The target is a DoxX family protein from an unclassified Rothia.

Target sequence: MILSQLASRTALASIFLLGGKSQVENAEYIGGAVSSVAKKYNLLVEGTQVAKLSGITMATLGTTLALGLAPRTSAVVLAGMLVPTTVIGHPFWSMEDGAEKTNHTISAIKNLSIIGGLLHLATKK

Starting nanobody, numbered sequentially along the chain: EVQLVESGGGVVQPGGSLRLSCVASRIDYYLFHMAWYRQTPGNQRDWLATIYGDGDTYYADSVKGRFTVSRDNAKNTVYLQMNSLRPEDTALYYCRDRLLGYWGQGTLVTVSS

Predicted structure:
Amino acid sequence: MILSQLASRTALASIFLLGGKSQVENAEYIGGAVSSVAKKYNLLVEGTQVAKLSGITMATLGTTLALGLAPRTSAVVLAGMLVPTTVIGHPFWSMEDGAEKTNHTISAIKNLSIIGGLLHLATKK
Amino acid sequence: EVQLVESGGGVVQPGGSLRLSCVASRIDYYLFHMAWYRQTPGNQRDWLATIYGDGDTYYADSVKGRFTVSRDNAKNTVYLQMNSLRPEDTALYYCRDRLLGYWGQGTLVTVSS
Repeated sequence: MILSQLASRTALASIFLLGGKSQVENAEYIGGAVSSVAKKYNLLVEGTQVAKLSGITMATLGTTLALGLAPRTSAVVLAGMLVPTTVIGHPFWSMEDGAEKTNHTISAIKNLSIIGGLLHLATKK
Repeated sequence: EVQLVESGGGVVQPGGSLRLSCVASRIDYYLFHMAWYRQTPGNQRDWLATIYGDGDTYYADSVKGRFTVSRDNAKNTVYLQMNSLRPEDTALYYCRDRLLGYWGQGTLVTVSS
């Protein structure tokens, strides 16, 4: 295993370990947002259960990514999970110009960069 | 469809206080990232305060220290506590869902002696 690949996987995994833990701990209020978005599209989901499951999934796939266990699959799933996380957490399009909007826009761009790194990992030979 | 319903507006003397409430027209709609705005005739809506689902708050400089936004997750309600009201605060007050973009119809606050 190349040291640079280990460092890359571990760096990419780190936010999902933290984020997964946080999502499980805060599942009720995060689940409320999930339910509201789902309801807009006429879907009934148990938002709290979805938030818990996704948090566990993030932590699990962060661990498997860091350890190099099925790293391509882990990367694809984690990249896909960042999309709704960014939409719910950083809705900069609904904010007025100012520091709040700027901070959330930068956070969304950082998440896009993480998605890019994960997709590169998933598609390299 | 979801409509946001503001209440608690009215007439109050300068220096007085009011508490506005915002609820959803549907019981199954969760108020997650919410903001308060106000509008005077002939002007655009001005942002006043934001409250996030985790309770974090932000305020415009014009109201910081006088207005407090809060939420009661059990009642699925967002509040704007307005203290030390001035005649300049006379406006139509709206709540807005920052995530999905819905607006309320507004509640009128008049500050006059």

All structures and binding effects here are computed, not measured.

In the binder's CDR1, Y30 rests against target G32 and makes a backbone hydrogen bond to target S36. Is the nanobody a worse binder after Y30N?

Prediction: Yes, it binds worse. No reliable pose emerges, but the small amide probably cannot replace the ring's packing.

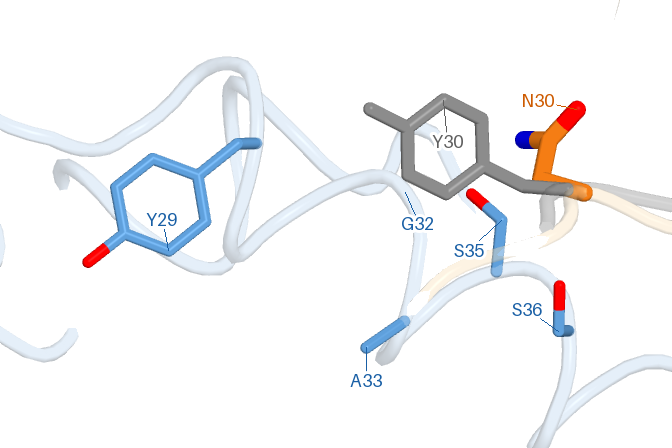
Y30N, with the old side chain gray, the new one orange, and target Y29, G32, A33, S35 and S36 blue. These views use one predicted model apiece and draw its polar contacts as dashes; a bond that most other predictions lack is treated as absent in the text.

R98 in CDR3 forms salt bridges with target E96 and E100, hydrogen bonds to S94 and touches M95. What is the expected affinity change for R98P?

Prediction: A decrease. The new contacts are uncertain. Proline has neither a positive charge nor a backbone NH, which likely undoes this polar network.

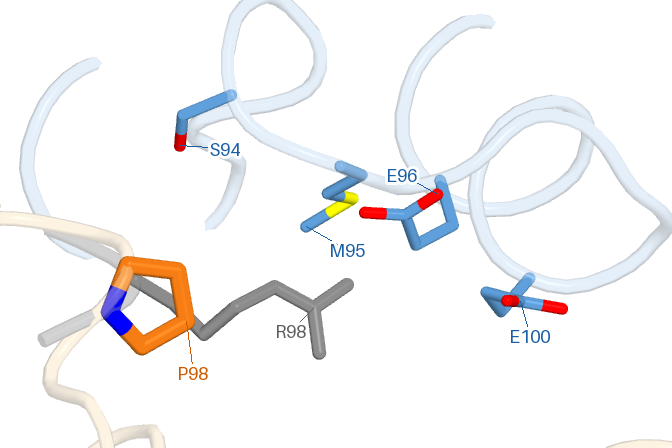
R98P beside target S94, M95, E96 and E100.

T50 in CDR2 only grazes target E100. Should T50V be considered a downgrade from the starting design?

Prediction: No, essentially a lateral move, and it is not kept. Valine, similar in size, also just reaches E100. Binder R96 loses its salt bridge to target E96, and binder L100 its contact with target K40, at no apparent cost.

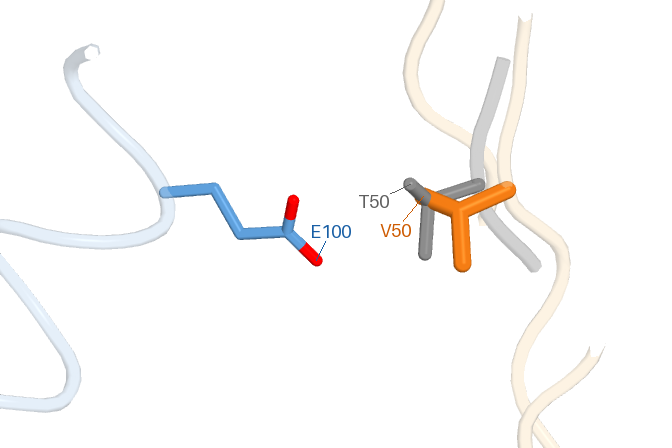
T50V beside target E100.

Y30D puts an acid in place of the binder tyrosine that meets target G32 and S36. Does binding survive intact?

Prediction: No, it weakens, and the binder cannot be placed with confidence. Both neutral and charged short replacements fall behind, suggesting that the ring matters.

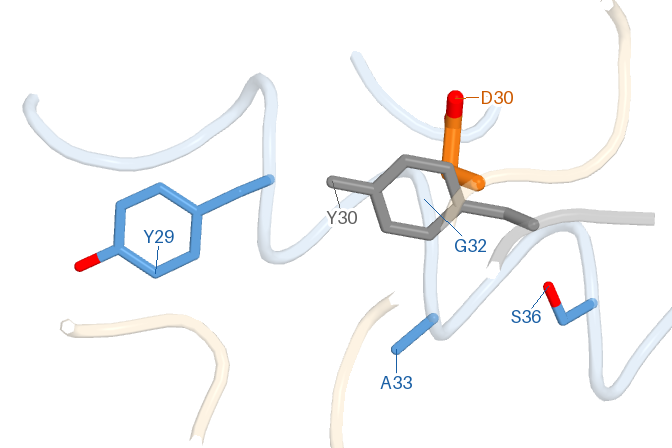
Y30D with target Y29, G32, A33 and S36.

T50S removes a methyl group from the binder threonine skimming target E100. Does this candidate bind worse than the starting design?

Prediction: No, it binds better and becomes the best design so far. S50 hydrogen bonds to E100, perhaps because its hydroxyl can turn more freely. Binder N73 and L100 gain contacts with target Y29 and V37, respectively, while binder Y52 loses its hydrogen bond to target H104 and binder R96 its salt bridge to target E96.

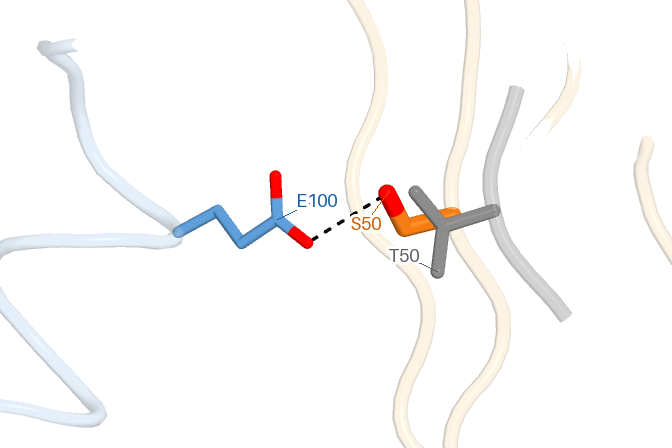
T50S beside target E100.

F32 in CDR1 lies against target Y29 and A33. What affinity change is expected from adding F32Y?

Prediction: None to speak of, so F32 stays. Tyrosine keeps both contacts and adds target I30, while binder Y58 gains a hydrogen bond to target N103. The shared ring probably does the useful work.

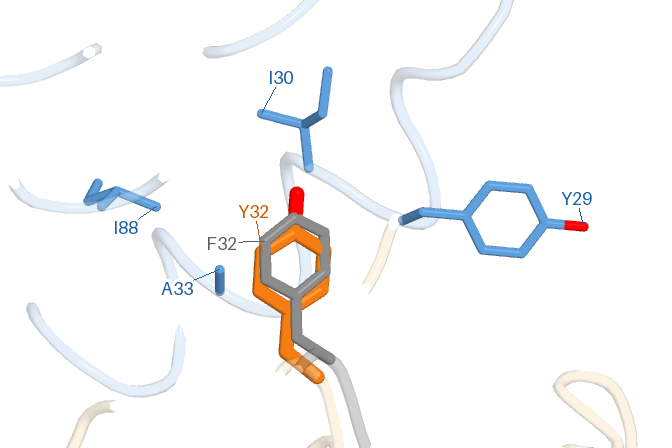
F32Y among target Y29, I30, A33 and I88.

Y52 in CDR2 touches target M95, E100 and H104, hydrogen bonding to E100. Is Y52I a downgrade from the best design so far?

Prediction: No, a sideways step that is not carried forward. Isoleucine retains only the packing against E100, so tyrosine's other contacts seem to add little net benefit.

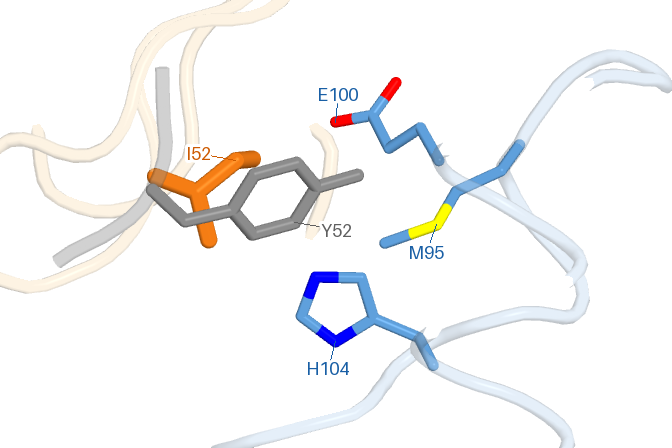
Y52I with target M95, E100 and H104.

R98W replaces the binder arginine that engages target S94, M95, E96 and E100. Does binding come through intact?

Prediction: No, it weakens. There is no dependable pose to inspect, but aromatic bulk is presumably a poor substitute for a positive charge near two glutamates.

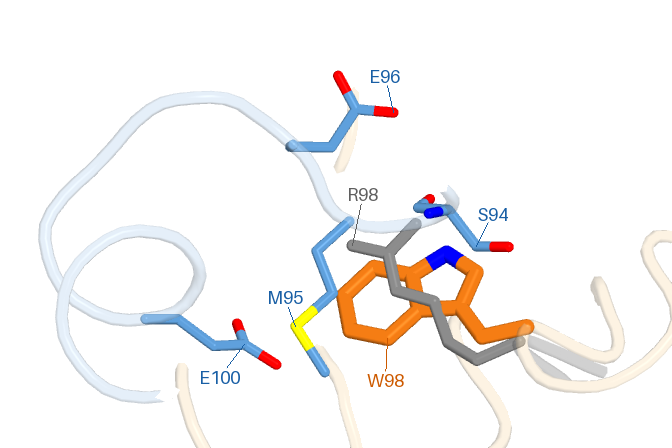
R98W beside target S94, M95, E96 and E100.

F32R puts a charge where the binder's ring meets target Y29 and A33. Does this candidate bind worse than the best design so far?

Prediction: Yes, far worse. Its placement is unresolved. Arginine likely loses the ring's packing and must also shed water to occupy this spot.

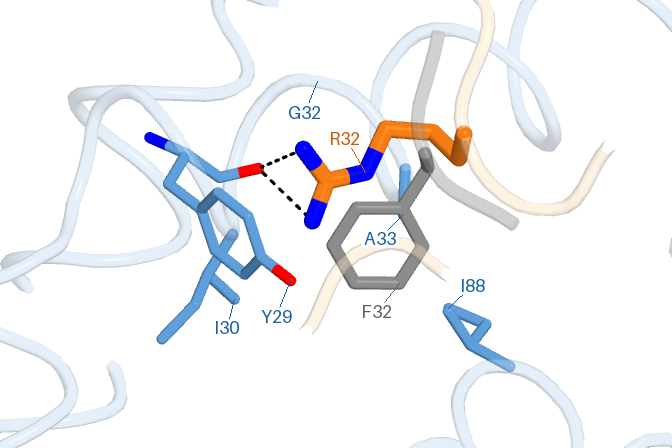
F32R among target Y29, I30, G32, A33 and I88.

H33 in CDR1 hydrogen bonds to the backbone of target I88 and leans on P91. How is affinity expected to change with H33N?

Prediction: It decreases. Asparagine merely brushes target P91 and M95, and is probably too short to reach the I88 backbone. Binder Y52 regains its hydrogen bond to target H104, apparently without making up the loss.

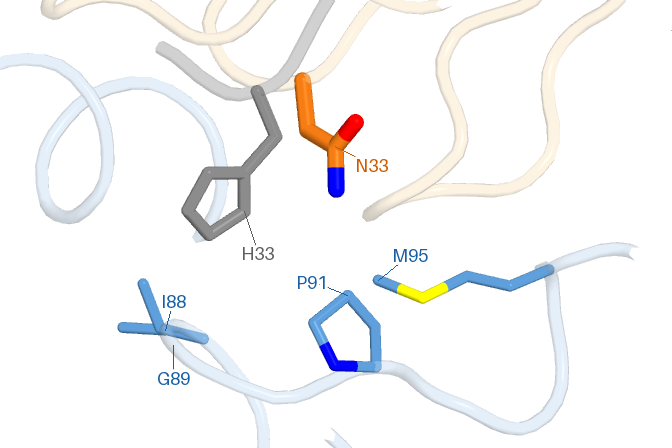
H33N with target I88, G89, P91 and M95.

Y58 in CDR2 sits against target E100. Should Y58K count as a downgrade?

Prediction: Yes, a downgrade. Despite its opposite charge, lysine hardly contacts E100, and binder R98 loses a hydrogen bond to the backbone of target S94. A broad packing surface seems more useful here than charge.

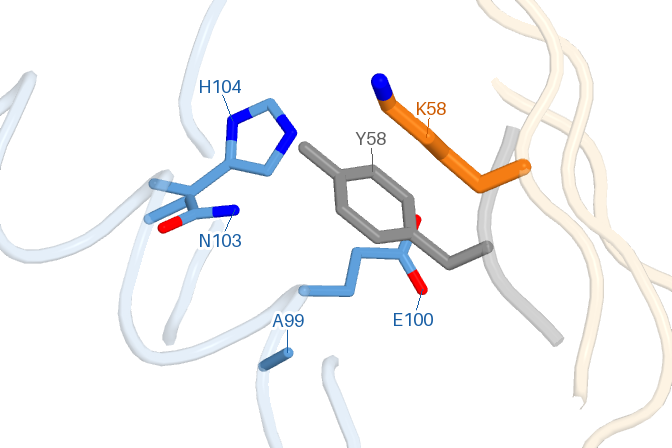
Y58K beside target A99, E100, N103 and H104.

L99 in CDR3 nestles against target V37 and I88. Does binding survive L99S intact?

Prediction: No, it weakens. The modelled complex is too uncertain to show contacts, but a small, polar serine would plausibly leave this hydrophobic patch uncovered.

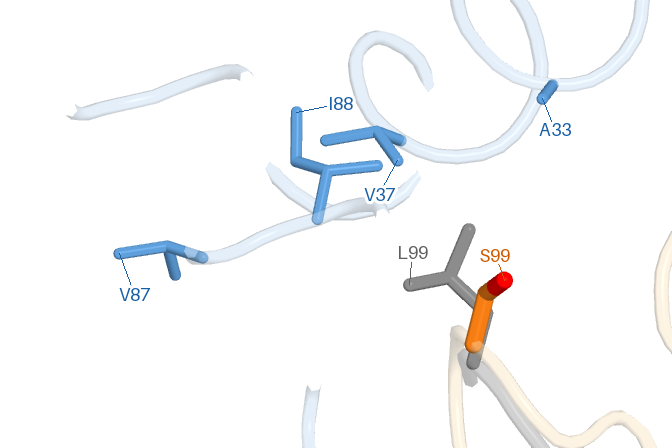
L99S among target A33, V37, V87 and I88.

Y58W enlarges the binder ring resting on target E100. Is the result a worse binder than the best design so far?

Prediction: No, it binds better, and Y58W is kept alongside T50S. Tryptophan spans target A99, E100 and N103, and covering more of this helix likely explains the gain.

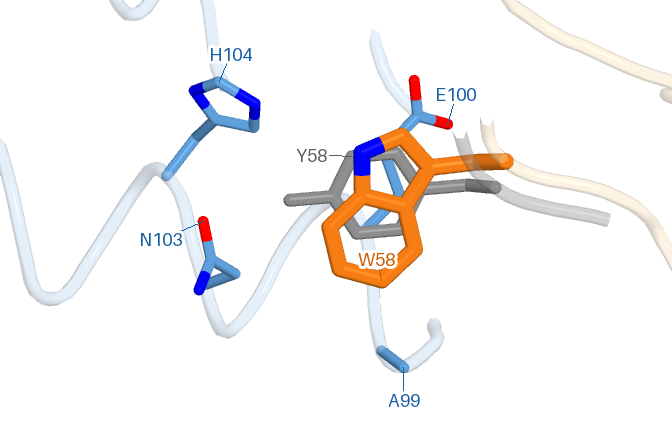
Y58W beside target A99, E100, N103 and H104.

W58A trims the binder side chain lying across target A99, E100 and N103 to a methyl group. What is the expected affinity change?

Prediction: A decrease. Alanine scarcely reaches E100, and binder Y52 loses contact with target M95. This supports the inference that position 58 benefits from a large, flat surface.

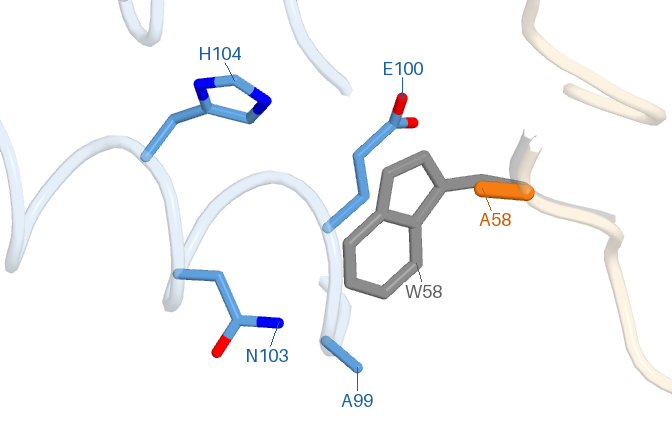
W58A with target A99, E100, N103 and H104.

Binder Y52 still contacts target M95, E100 and H104, with a hydrogen bond to E100. Would Y52D be a downgrade from T50S+Y58W?

Prediction: No, an upgrade, and it is carried forward. Aspartate touches and hydrogen bonds to H104, although it sits near the like charge of E100. Binder H33 gains a hydrogen bond to the backbone of target G89, binder R71 gains one to target Y29, and binder L99 reaches target P91. The shorter side chain may let the interface settle enough to outweigh the repulsion.

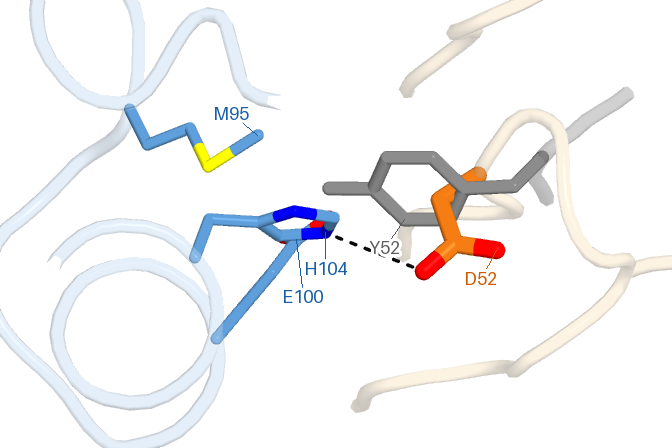
Y52D with target M95, E100 and H104.

Binder S50 hydrogen bonds to target E100. Does binding withstand S50N?

Prediction: No, it weakens sharply, leaving no trustworthy pose. Asparagine can also donate hydrogen bonds, so the trouble may be shape: it extends farther than serine, threonine or valine.

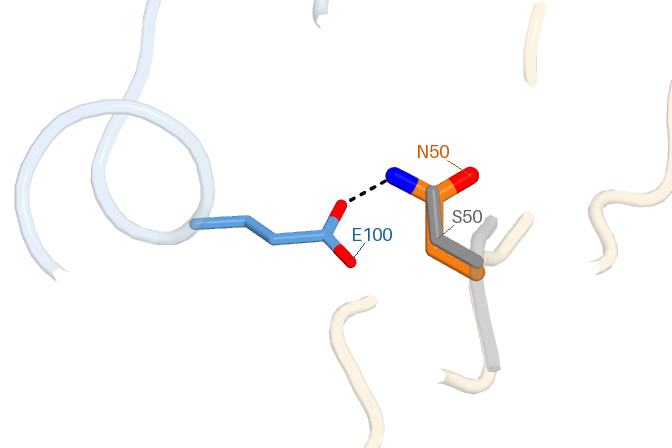
S50N beside target E100.

D28 in CDR1 meets target K39 through packing, a salt bridge and a backbone hydrogen bond. Does the D28W candidate bind worse than the best design so far?

Prediction: No, it binds about the same, and D28 stays. Tryptophan keeps only the packing, but binder R26 is no longer close to the like charge of K39, which may offset the lost bonds.

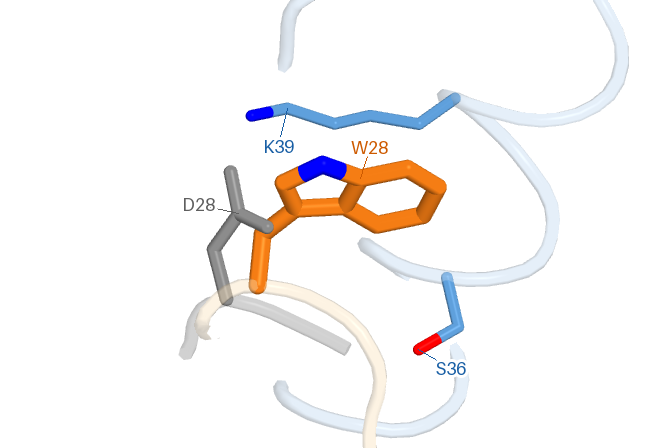
D28W with target S36 and K39.

The best design overall carries the mutations T50S+Y52D+Y58W, all in CDR2. It is predicted to bind far better than the starting nanobody, with moderate confidence in the modelled interface.

Final sequence: EVQLVESGGGVVQPGGSLRLSCVASRIDYYLFHMAWYRQTPGNQRDWLASIDGDGDTWYADSVKGRFTVSRDNAKNTVYLQMNSLRPEDTALYYCRDRLLGYWGQGTLVTVSS

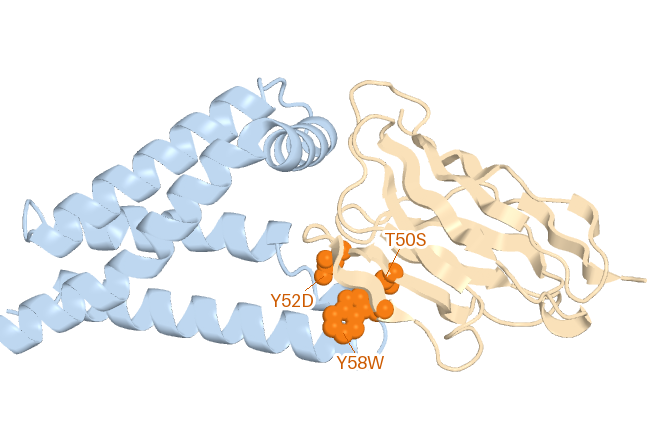
The final complex, with the target pale blue, the binder pale orange and the T50S+Y52D+Y58W side chains as orange spheres.

Against this target, the predictions favor a CDR2 fitted to the helix bearing target A99, E100, N103 and H104. That means a small hydrogen bond donor, serine, at binder position 50, an aspartate at 52 that reaches H104, and a broad aromatic at 58. They also favor keeping binder R98 by target E96 and E100, binder L99 on target V37 and I88, binder H33 within reach of the target backbone, and aromatic rings at binder positions 30 and 32. Binder position 28 appears more forgiving.

The changes to avoid, by the same predictions, are short polar residues at binder positions 30 and 99, asparagine at 33, proline or tryptophan at 98, and loss of the ring at 58. Arginine at 32 and asparagine at 50 carry the largest expected penalties.